Q: The target is thioredoxin from Cellulomonas: MSTVDVTDLTFEHEVLRSDLPVVVDFWAEWCGPCRLVSPVIEELSEEYAGRVKFVKVDTEENPGLREDMRVQSIPYLAFFTGGELENGLIGARPKAVIKEAVEELLAARETQSGS
The starting antibody Fv is: VH: QVQLVQSGSELKKPGASVKVSCKASGYTFTSNRINWVRQAPGQGLEWMGWISMITGEPTYAQGFTGRFVFSLDTSVSTAYLQISSLKAEDTAVYYCARFSFGELPSPDTEVQQGVWGQGTTVTVSS VL: DIQMTQSPSTLSASVGDRVTITCRASQSVTKRLAWYQQKPGKAPKLLIYKATNLQSGVPSRFSGSGSGTEFTLTISSLQPDDFATYYCQQYGRLPYTFGQGTKLEIK

This is the structural model for those sequences.
Amino acid sequence: MSTVDVTDLTFEHEVLRSDLPVVVDFWAEWCGPCRLVSPVIEELSEEYAGRVKFVKVDTEENPGLREDMRVQSIPYLAFFTGGELENGLIGARPKAVIKEAVEELLAARETQSGS
Amino acid sequence: QVQLVQSGSELKKPGASVKVSCKASGYTFTSNRINWVRQAPGQGLEWMGWISMITGEPTYAQGFTGRFVFSLDTSVSTAYLQISSLKAEDTAVYYCARFSFGELPSPDTEVQQGVWGQGTTVTVSS
Amino acid sequence: DIQMTQSPSTLSASVGDRVTITCRASQSVTKRLAWYQQKPGKAPKLLIYKATNLQSGVPSRFSGSGSGTEFTLTISSLQPDDFATYYCQQYGRLPYTFGQGTKLEIK
């Protein structure tokens, strides 16, 4: 398992202070479409190991993050670099769409790192 | 509300130093970099770099890696721009800004993005 | 560095006119493009982010379009309050860069 469970208490350390770009999967057990996204996130977490950090937030267990991120619809994927929210994907999306967003996030980081 | 409030205008002589402050209020998990932007009189906007409010680490655009120093005092949520060895060409308005533009899954748009300080005019003349 | 070129540099228009300002990036910035309005002596005000998203509190007569290298800000029916200078900004790659500005003047 390459994904990390993140809570209201660990979000700053695991996401905002991460040296890697981070993809945050906001989900809940009651969310049917989230079950379509979870396997894709697990696959991508292996594919991008060491380059992109994938984390999961259970919105039922973490109401602080749900409110602070204005998460009113799940599944929601949030894309962070250097503590900034760079992008978001609302709803269940195909792997190709999620992977494109991951590649865009990496391209932005490469320019920042290479300069 | 997320706000950025800057220190007042400065009149300086060449060779002096100036320190502009930018006090951040209102917290968001989505915007943790304070950007600095310069606007010379009658000119456009120029990004100078940012400082992370999380780590305190600055990033400078090319051309701003010498006399320009970003710093942070987390105890008062304030970022600083210090310019040493001032030159007449440093005359400008200096803005601090937050540029987090990530899409949020909210049906309303009450989350404010693209927040700017009011600007600090630095005038350098003999 | 990604150069952002706005056109026109100056635009004269009347209240009620439809106004279009364009912004061209020297390489793709995807949709990571913002539009700002700036009035003399004031900080820039965010109008549009992610190329097409209208910022809260901005009138619906403002709209943005484009992706990649070419972007457009449109004001569908110009109001007196809209006479200002407009800037595009790419935030897809460091260093972040702004267009040179478009001054919108009353005819």
Where do they meet?

A: VH covers the target's strand around Glu84, Leu85 and Glu86, helix residues including Phe11, Leu16 and Asp68, and the loop from Arg70 to Ser73. VL reaches the helix carrying Glu104 and Thr111. Numbering is sequential along each chain, and residues without VH or VL belong to the target. All structures and binding effects here are computed; nothing has been made or measured.

Q: With the starting design as the reference, does VH R33G with VL K31E raise binding?

A: No, predicted binding falls sharply, and no reliable pose emerges. In CDR-H1, VH Arg33 forms a salt bridge with Glu86, packs against Glu84 and hydrogen-bonds to the Thr81 backbone. Glycine has no side chain for this. VL Lys31 has no stable contact, so arginine's loss is the likelier cause.

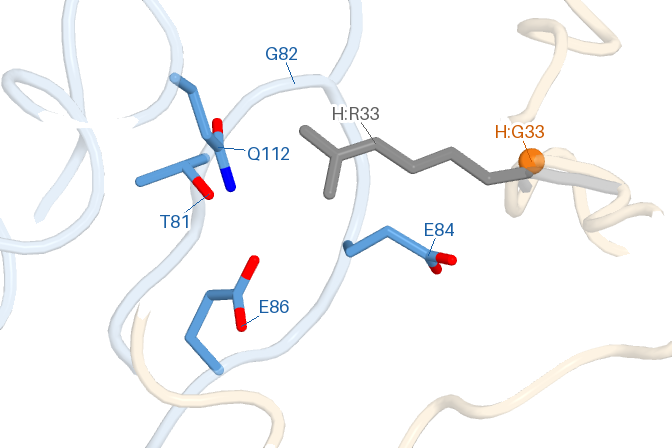
VH R33G, overlaid on the reference pose near Thr81, Glu84 and Glu86, with the old side chain gray, the new orange and target residues blue. Here and below, any dashes link polar atoms that lie close in one sampled model; the text follows the consensus of the predictions, so the two can differ.

Q: I can only afford improvements. Does VH F29Y with VH G102A qualify?

A: It qualifies: predicted binding rises, making this the reference. VH Tyr29 keeps phenylalanine's contacts with Phe11, Leu65 and Asp68 and adds Met69. In CDR-H3, VH Ala102 trades a backbone hydrogen bond with Leu85 for packing against Leu85 and Asn87. Either substitution could be responsible.

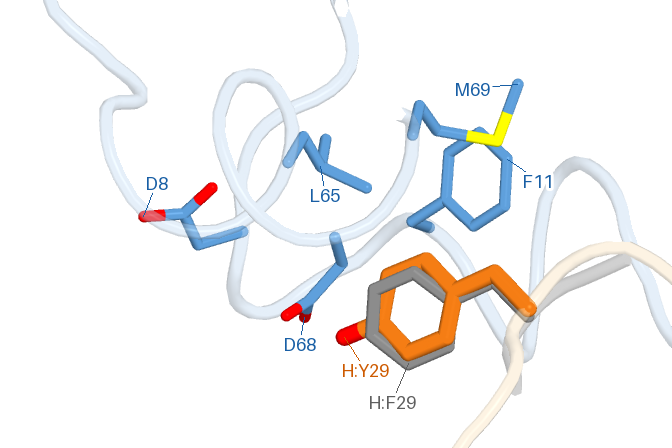
VH F29Y beside Phe11, Leu65, Asp68 and Met69.

Q: Rate VH P105Q with VH P107Y for affinity.

A: Negative, by prediction. VH Pro105 sits against Val71, Tyr76 and Ile90, with backbone hydrogen bonds to Gln72 and Ser73. Glutamine keeps the packing and hydrogen-bonds there too, but may lack proline's useful rigidity. VH Tyr107 loses a faint contact with Gln72.

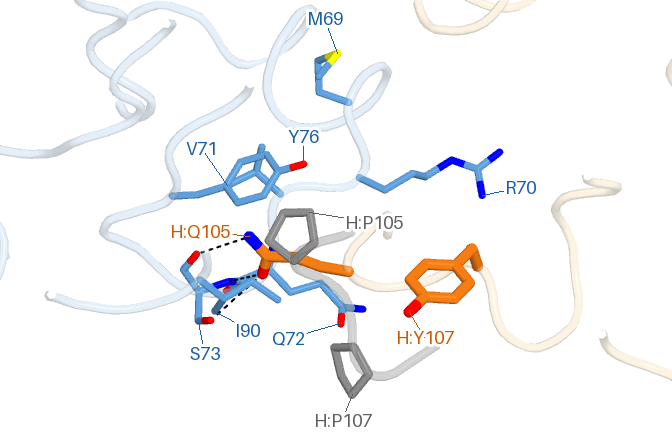
VH P105Q and P107Y near Val71, Gln72, Ser73 and Tyr76.

Q: Could VH P105N with VL R32N tighten the hold?

A: No, the modelled hold is looser. VH Asn105 keeps the packing and hydrogen-bonds to Ser73, but again removes the proline ring. In CDR-L1, VL Asn32 loses arginine's salt bridge to Glu104.

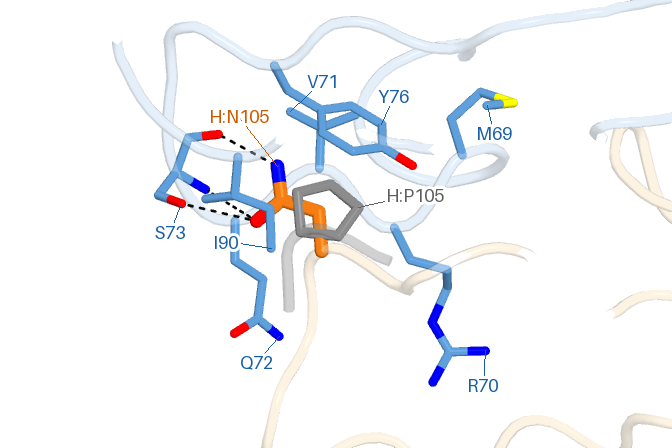
VH P105N near Val71, Ser73, Tyr76 and Ile90.

Q: Say whether VH Y29I with VH T30I raises binding.

A: Predicted binding is about flat, so the reference stays. VH Ile29 loses Leu65 but retains Phe11, Asp68 and Met69. VH Ile30, like threonine, packs against Met69 and Leu85 and keeps the backbone hydrogen bond to Leu85. Aliphatic side chains seem tolerated on this largely hydrophobic patch.

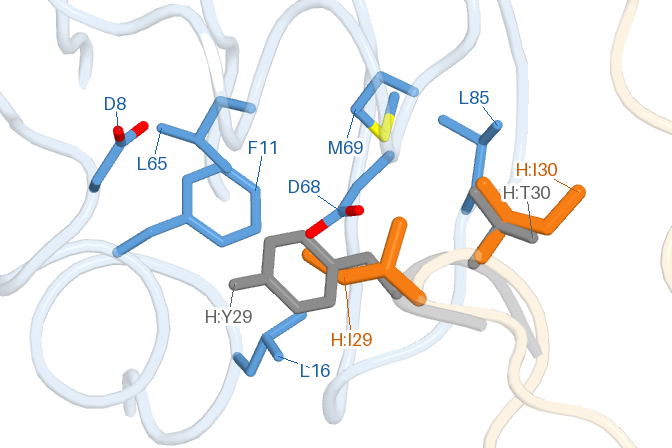
VH Y29I and T30I near Phe11, Met69 and Leu85.

Q: Does VH I54V with VH A102G earn a place?

A: No, predicted binding drops. In CDR-H2, VH Val54 preserves isoleucine's contacts with Leu16 and Arg17, whereas VH Gly102 loses the packing on Leu85 and Asn87. That suggests alanine's methyl group matters.

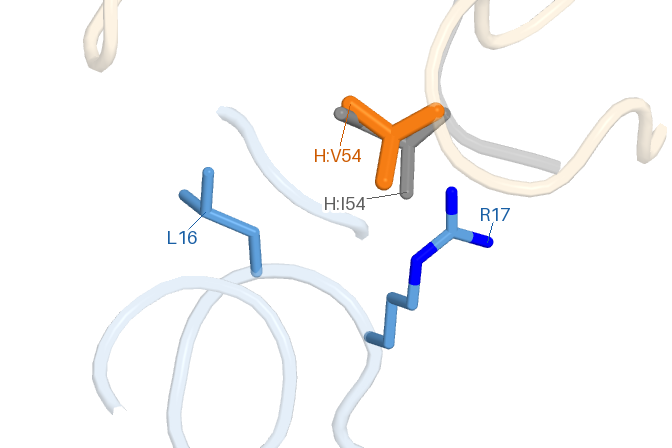
VH I54V beside Leu16 and Arg17.

Q: How does VH R33K with VH I54G rate?

A: Strongly negative in the prediction, with no dependable pose. Lysine keeps the charge but lacks arginine's broad hydrogen-bonding group, while glycine removes the side chain lying against Leu16 and Arg17.

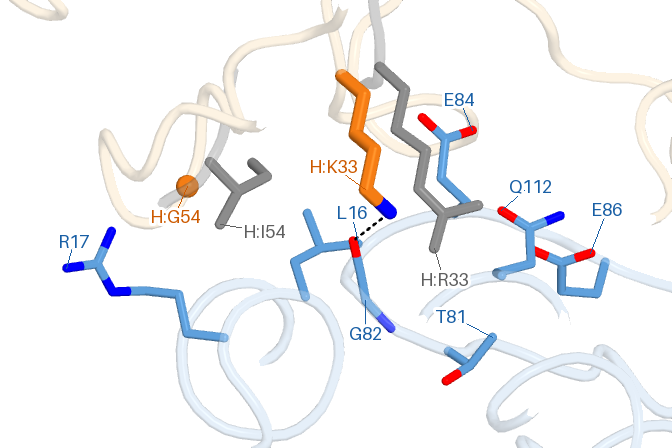
VH R33K and I54G with Leu16, Arg17, Glu84 and Glu86.

Q: Could VH R33K with VH P105W grip more tightly?

A: No, the computed grip is far looser. VH Lys33 keeps Glu84 and reaches Gln112, but loses the Glu86 salt bridge and the Thr81 bond, so charge alone seems insufficient. Bulky VH Trp105 gives up Val71, Tyr76 and proline's backbone hydrogen bonds.

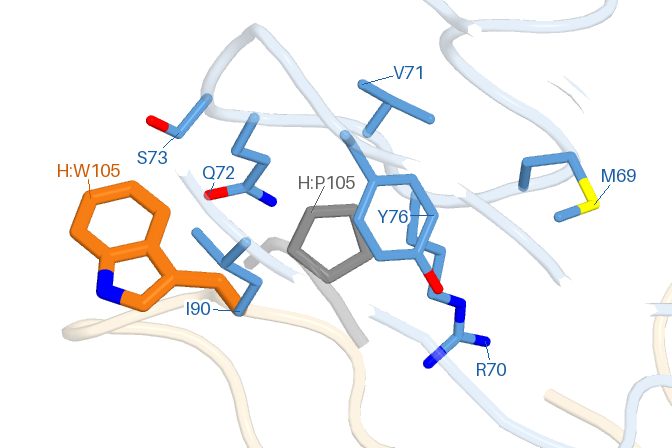
VH P105W near Val71, Gln72, Tyr76 and Ile90.

Q: Does VH Y27R with VH R33I raise binding?

A: It lowers predicted binding greatly, leaving the pose uncertain. VH Tyr27 packs against Asp68 in the reference. Isoleucine cannot pair with Glu86 as VH Arg33 does, and that arginine's removal is common to the large losses so far.

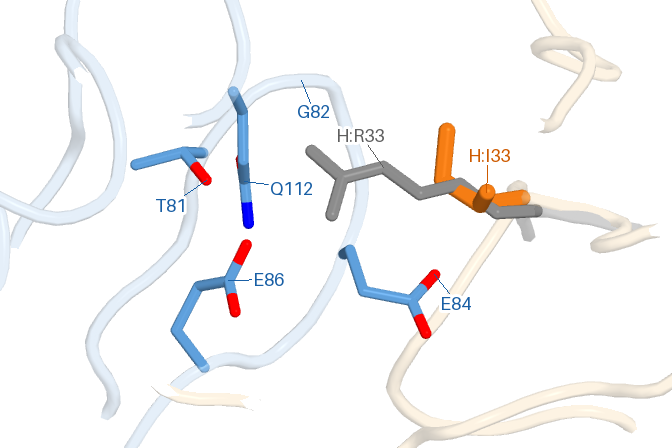
VH R33I, overlaid on the reference pose near Thr81, Glu84 and Glu86.

Q: Is VH S31I with VL R32T worth paying for?

A: No, predicted binding hardly moves. VH Ile31 loses serine's hydrogen bond to Glu84, and VL Thr32 loses the Glu104 salt bridge. Both interactions look dispensable, which points to P105N as the earlier problem alongside VL R32N.

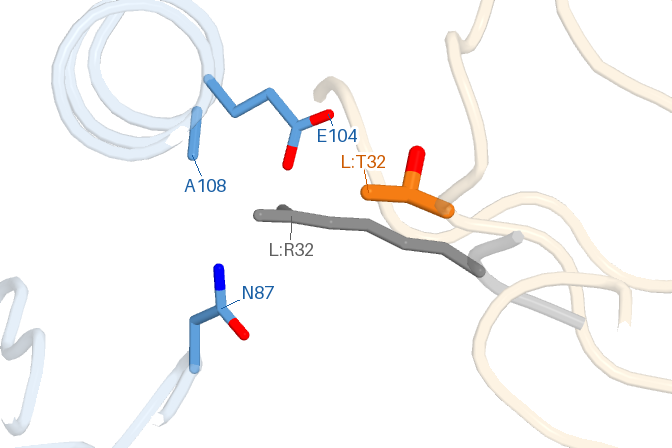
VL R32T near Asn87 and Glu104.

Q: Rate VH S31D with VH N32R.

A: Most likely negative, as modelled. VH Asp31 replaces the hydrogen bond to Glu84 with a like charge nearby. VH Arg32 packs against Gly83 but loses asparagine's hydrogen bond to its backbone. The backbone bond between VH Thr30 and Leu85 also disappears.

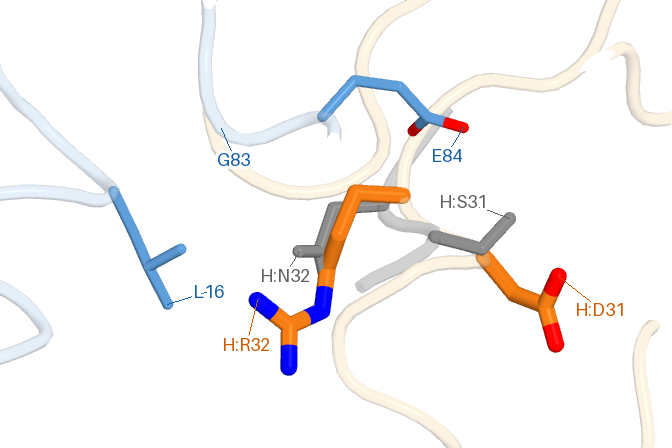
VH N32R and S31D beside Gly83 and Glu84.

Q: Could VH S31G with VH I54P strengthen the hold?

A: No, the expected hold weakens. VH Gly31 still bonds to Glu84 through its backbone, but VH Pro54 loses Leu16 and Arg17. Proline's ring may distort this loop, and again the VH Thr30 bond to Leu85 goes.

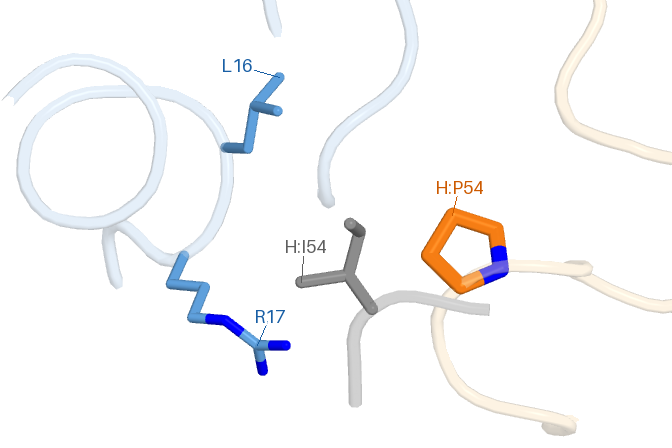
VH I54P near Leu16 and Arg17.

Q: Say whether VH N32R with VH F99Y improves binding.

A: Predicted binding declines. VH Tyr99 only grazes Glu84, as phenylalanine does. VH Arg32 again loses the Gly83 hydrogen bond, and VH Tyr29 slips off Phe11 and Leu65. The shorter asparagine probably seats CDR-H1 better.

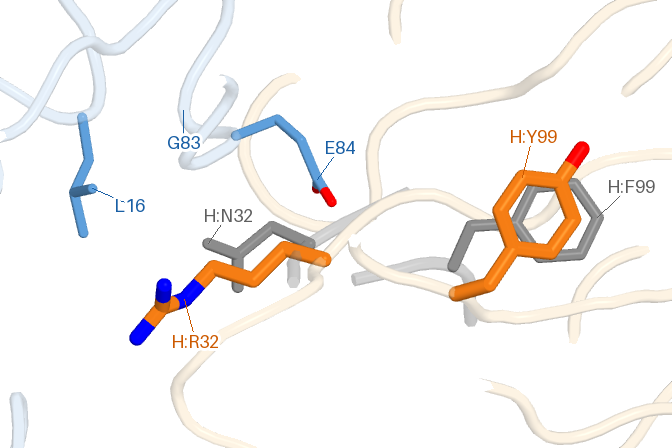
VH N32R and F99Y near Gly83 and Glu84.

Q: Does VH P105L with VH S106E make the cut?

A: No, computed binding goes down. VH Leu105 retains the hydrophobic packing but loses the backbone hydrogen bonds to Gln72 and Ser73. VH Glu106 gives up serine's Arg70 contact and Gln72 hydrogen bond. Hydrophobicity alone may not replace proline's shape.

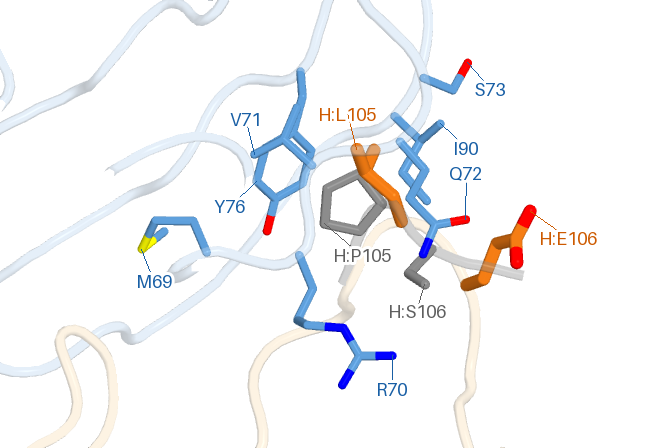
VH P105L and S106E near Arg70, Gln72 and Ser73.

Q: Is VH Y29R with VH L104I positive, negative or null?

A: Positive in the prediction, and it becomes the reference. VH Arg29 loses Met69 but keeps Phe11 and Leu65, plausibly through its long aliphatic stem, and adds a salt bridge to Asp68. VH Ile104 packs against Arg70 and Leu85, where leucine only skims the target. Both may contribute.

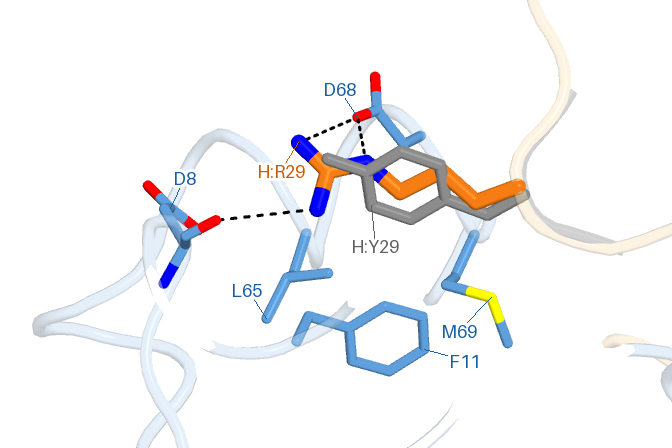
VH Y29R beside Phe11, Leu65 and Asp68.

Q: Could VH P107G with VL G92Y give a tighter hold?

A: Yes, a much tighter predicted hold, so both substitutions enter the reference. In CDR-L3, VL Tyr92 packs against Glu104, where glycine only brushes Thr111. VH Gly107 loses most of proline's contact with Gln72, though it may relax the loop. The new packing is the visible gain, but the effects aren't separated.

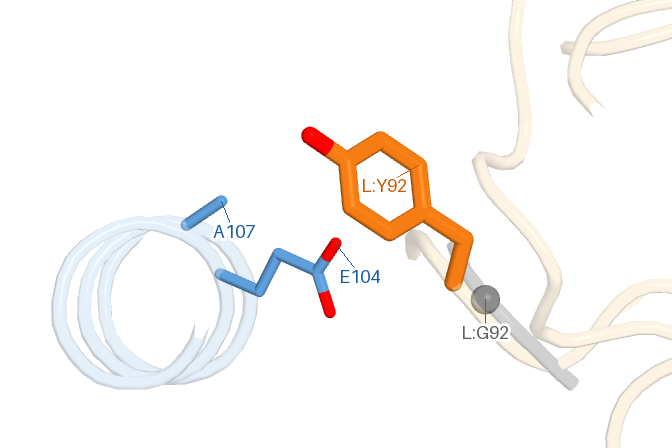
VL G92Y near Glu104 and Ala107.

Q: Does VH S31A with VH I54A raise binding?

A: No, predicted binding falls. VH Ala31 loses the Glu84 hydrogen bond, a loss tolerated earlier. VH Ala54 loses Leu16 and Arg17 and merely grazes Gly83, making it the likelier cause.

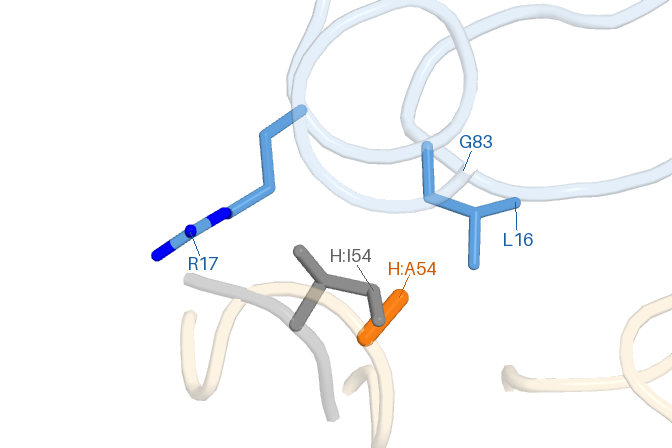
VH I54A near Leu16, Arg17 and Gly83.

Q: Which design is best overall?

A: The one carrying VH F29R, G102A, L104I and P107G with VL G92Y. It has a confidently modelled interface and is predicted to bind far better than the start: VH: QVQLVQSGSELKKPGASVKVSCKASGYTRTSNRINWVRQAPGQGLEWMGWISMITGEPTYAQGFTGRFVFSLDTSVSTAYLQISSLKAEDTAVYYCARFSFAEIPSGDTEVQQGVWGQGTTVTVSS VL: DIQMTQSPSTLSASVGDRVTITCRASQSVTKRLAWYQQKPGKAPKLLIYKATNLQSGVPSRFSGSGSGTEFTLTISSLQPDDFATYYCQQYYRLPYTFGQGTKLEIK

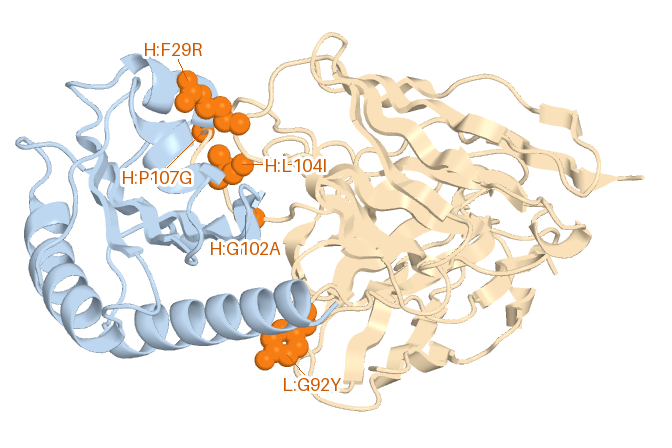
The final complex, with the target pale blue, the binder pale orange and side chains differing from the start as orange spheres.

Q: What does this target want from a binder?

A: The predictions favor a polar anchor on the strand: VH Arg33 paired with Glu86, and VH Asn32 bonded to the Gly83 backbone. Around it they favor close packing, from VH Ile54 on Leu16 and Arg17, VH Ala102 and Ile104 on Leu85, and VH Pro105 on Val71, Tyr76 and Ile90. VH Arg29 suits the hydrophobic patch edged by Asp68, and VL Tyr92 suits the helix at Glu104. VH Ser31 and VL Arg32 appear more negotiable.

They argue against replacing VH Arg33, even with lysine, exchanging VH Pro105, lengthening VH Asn32 to arginine, or cutting back VH Ile54. Because substitutions come in pairs, each single-position preference remains an inference.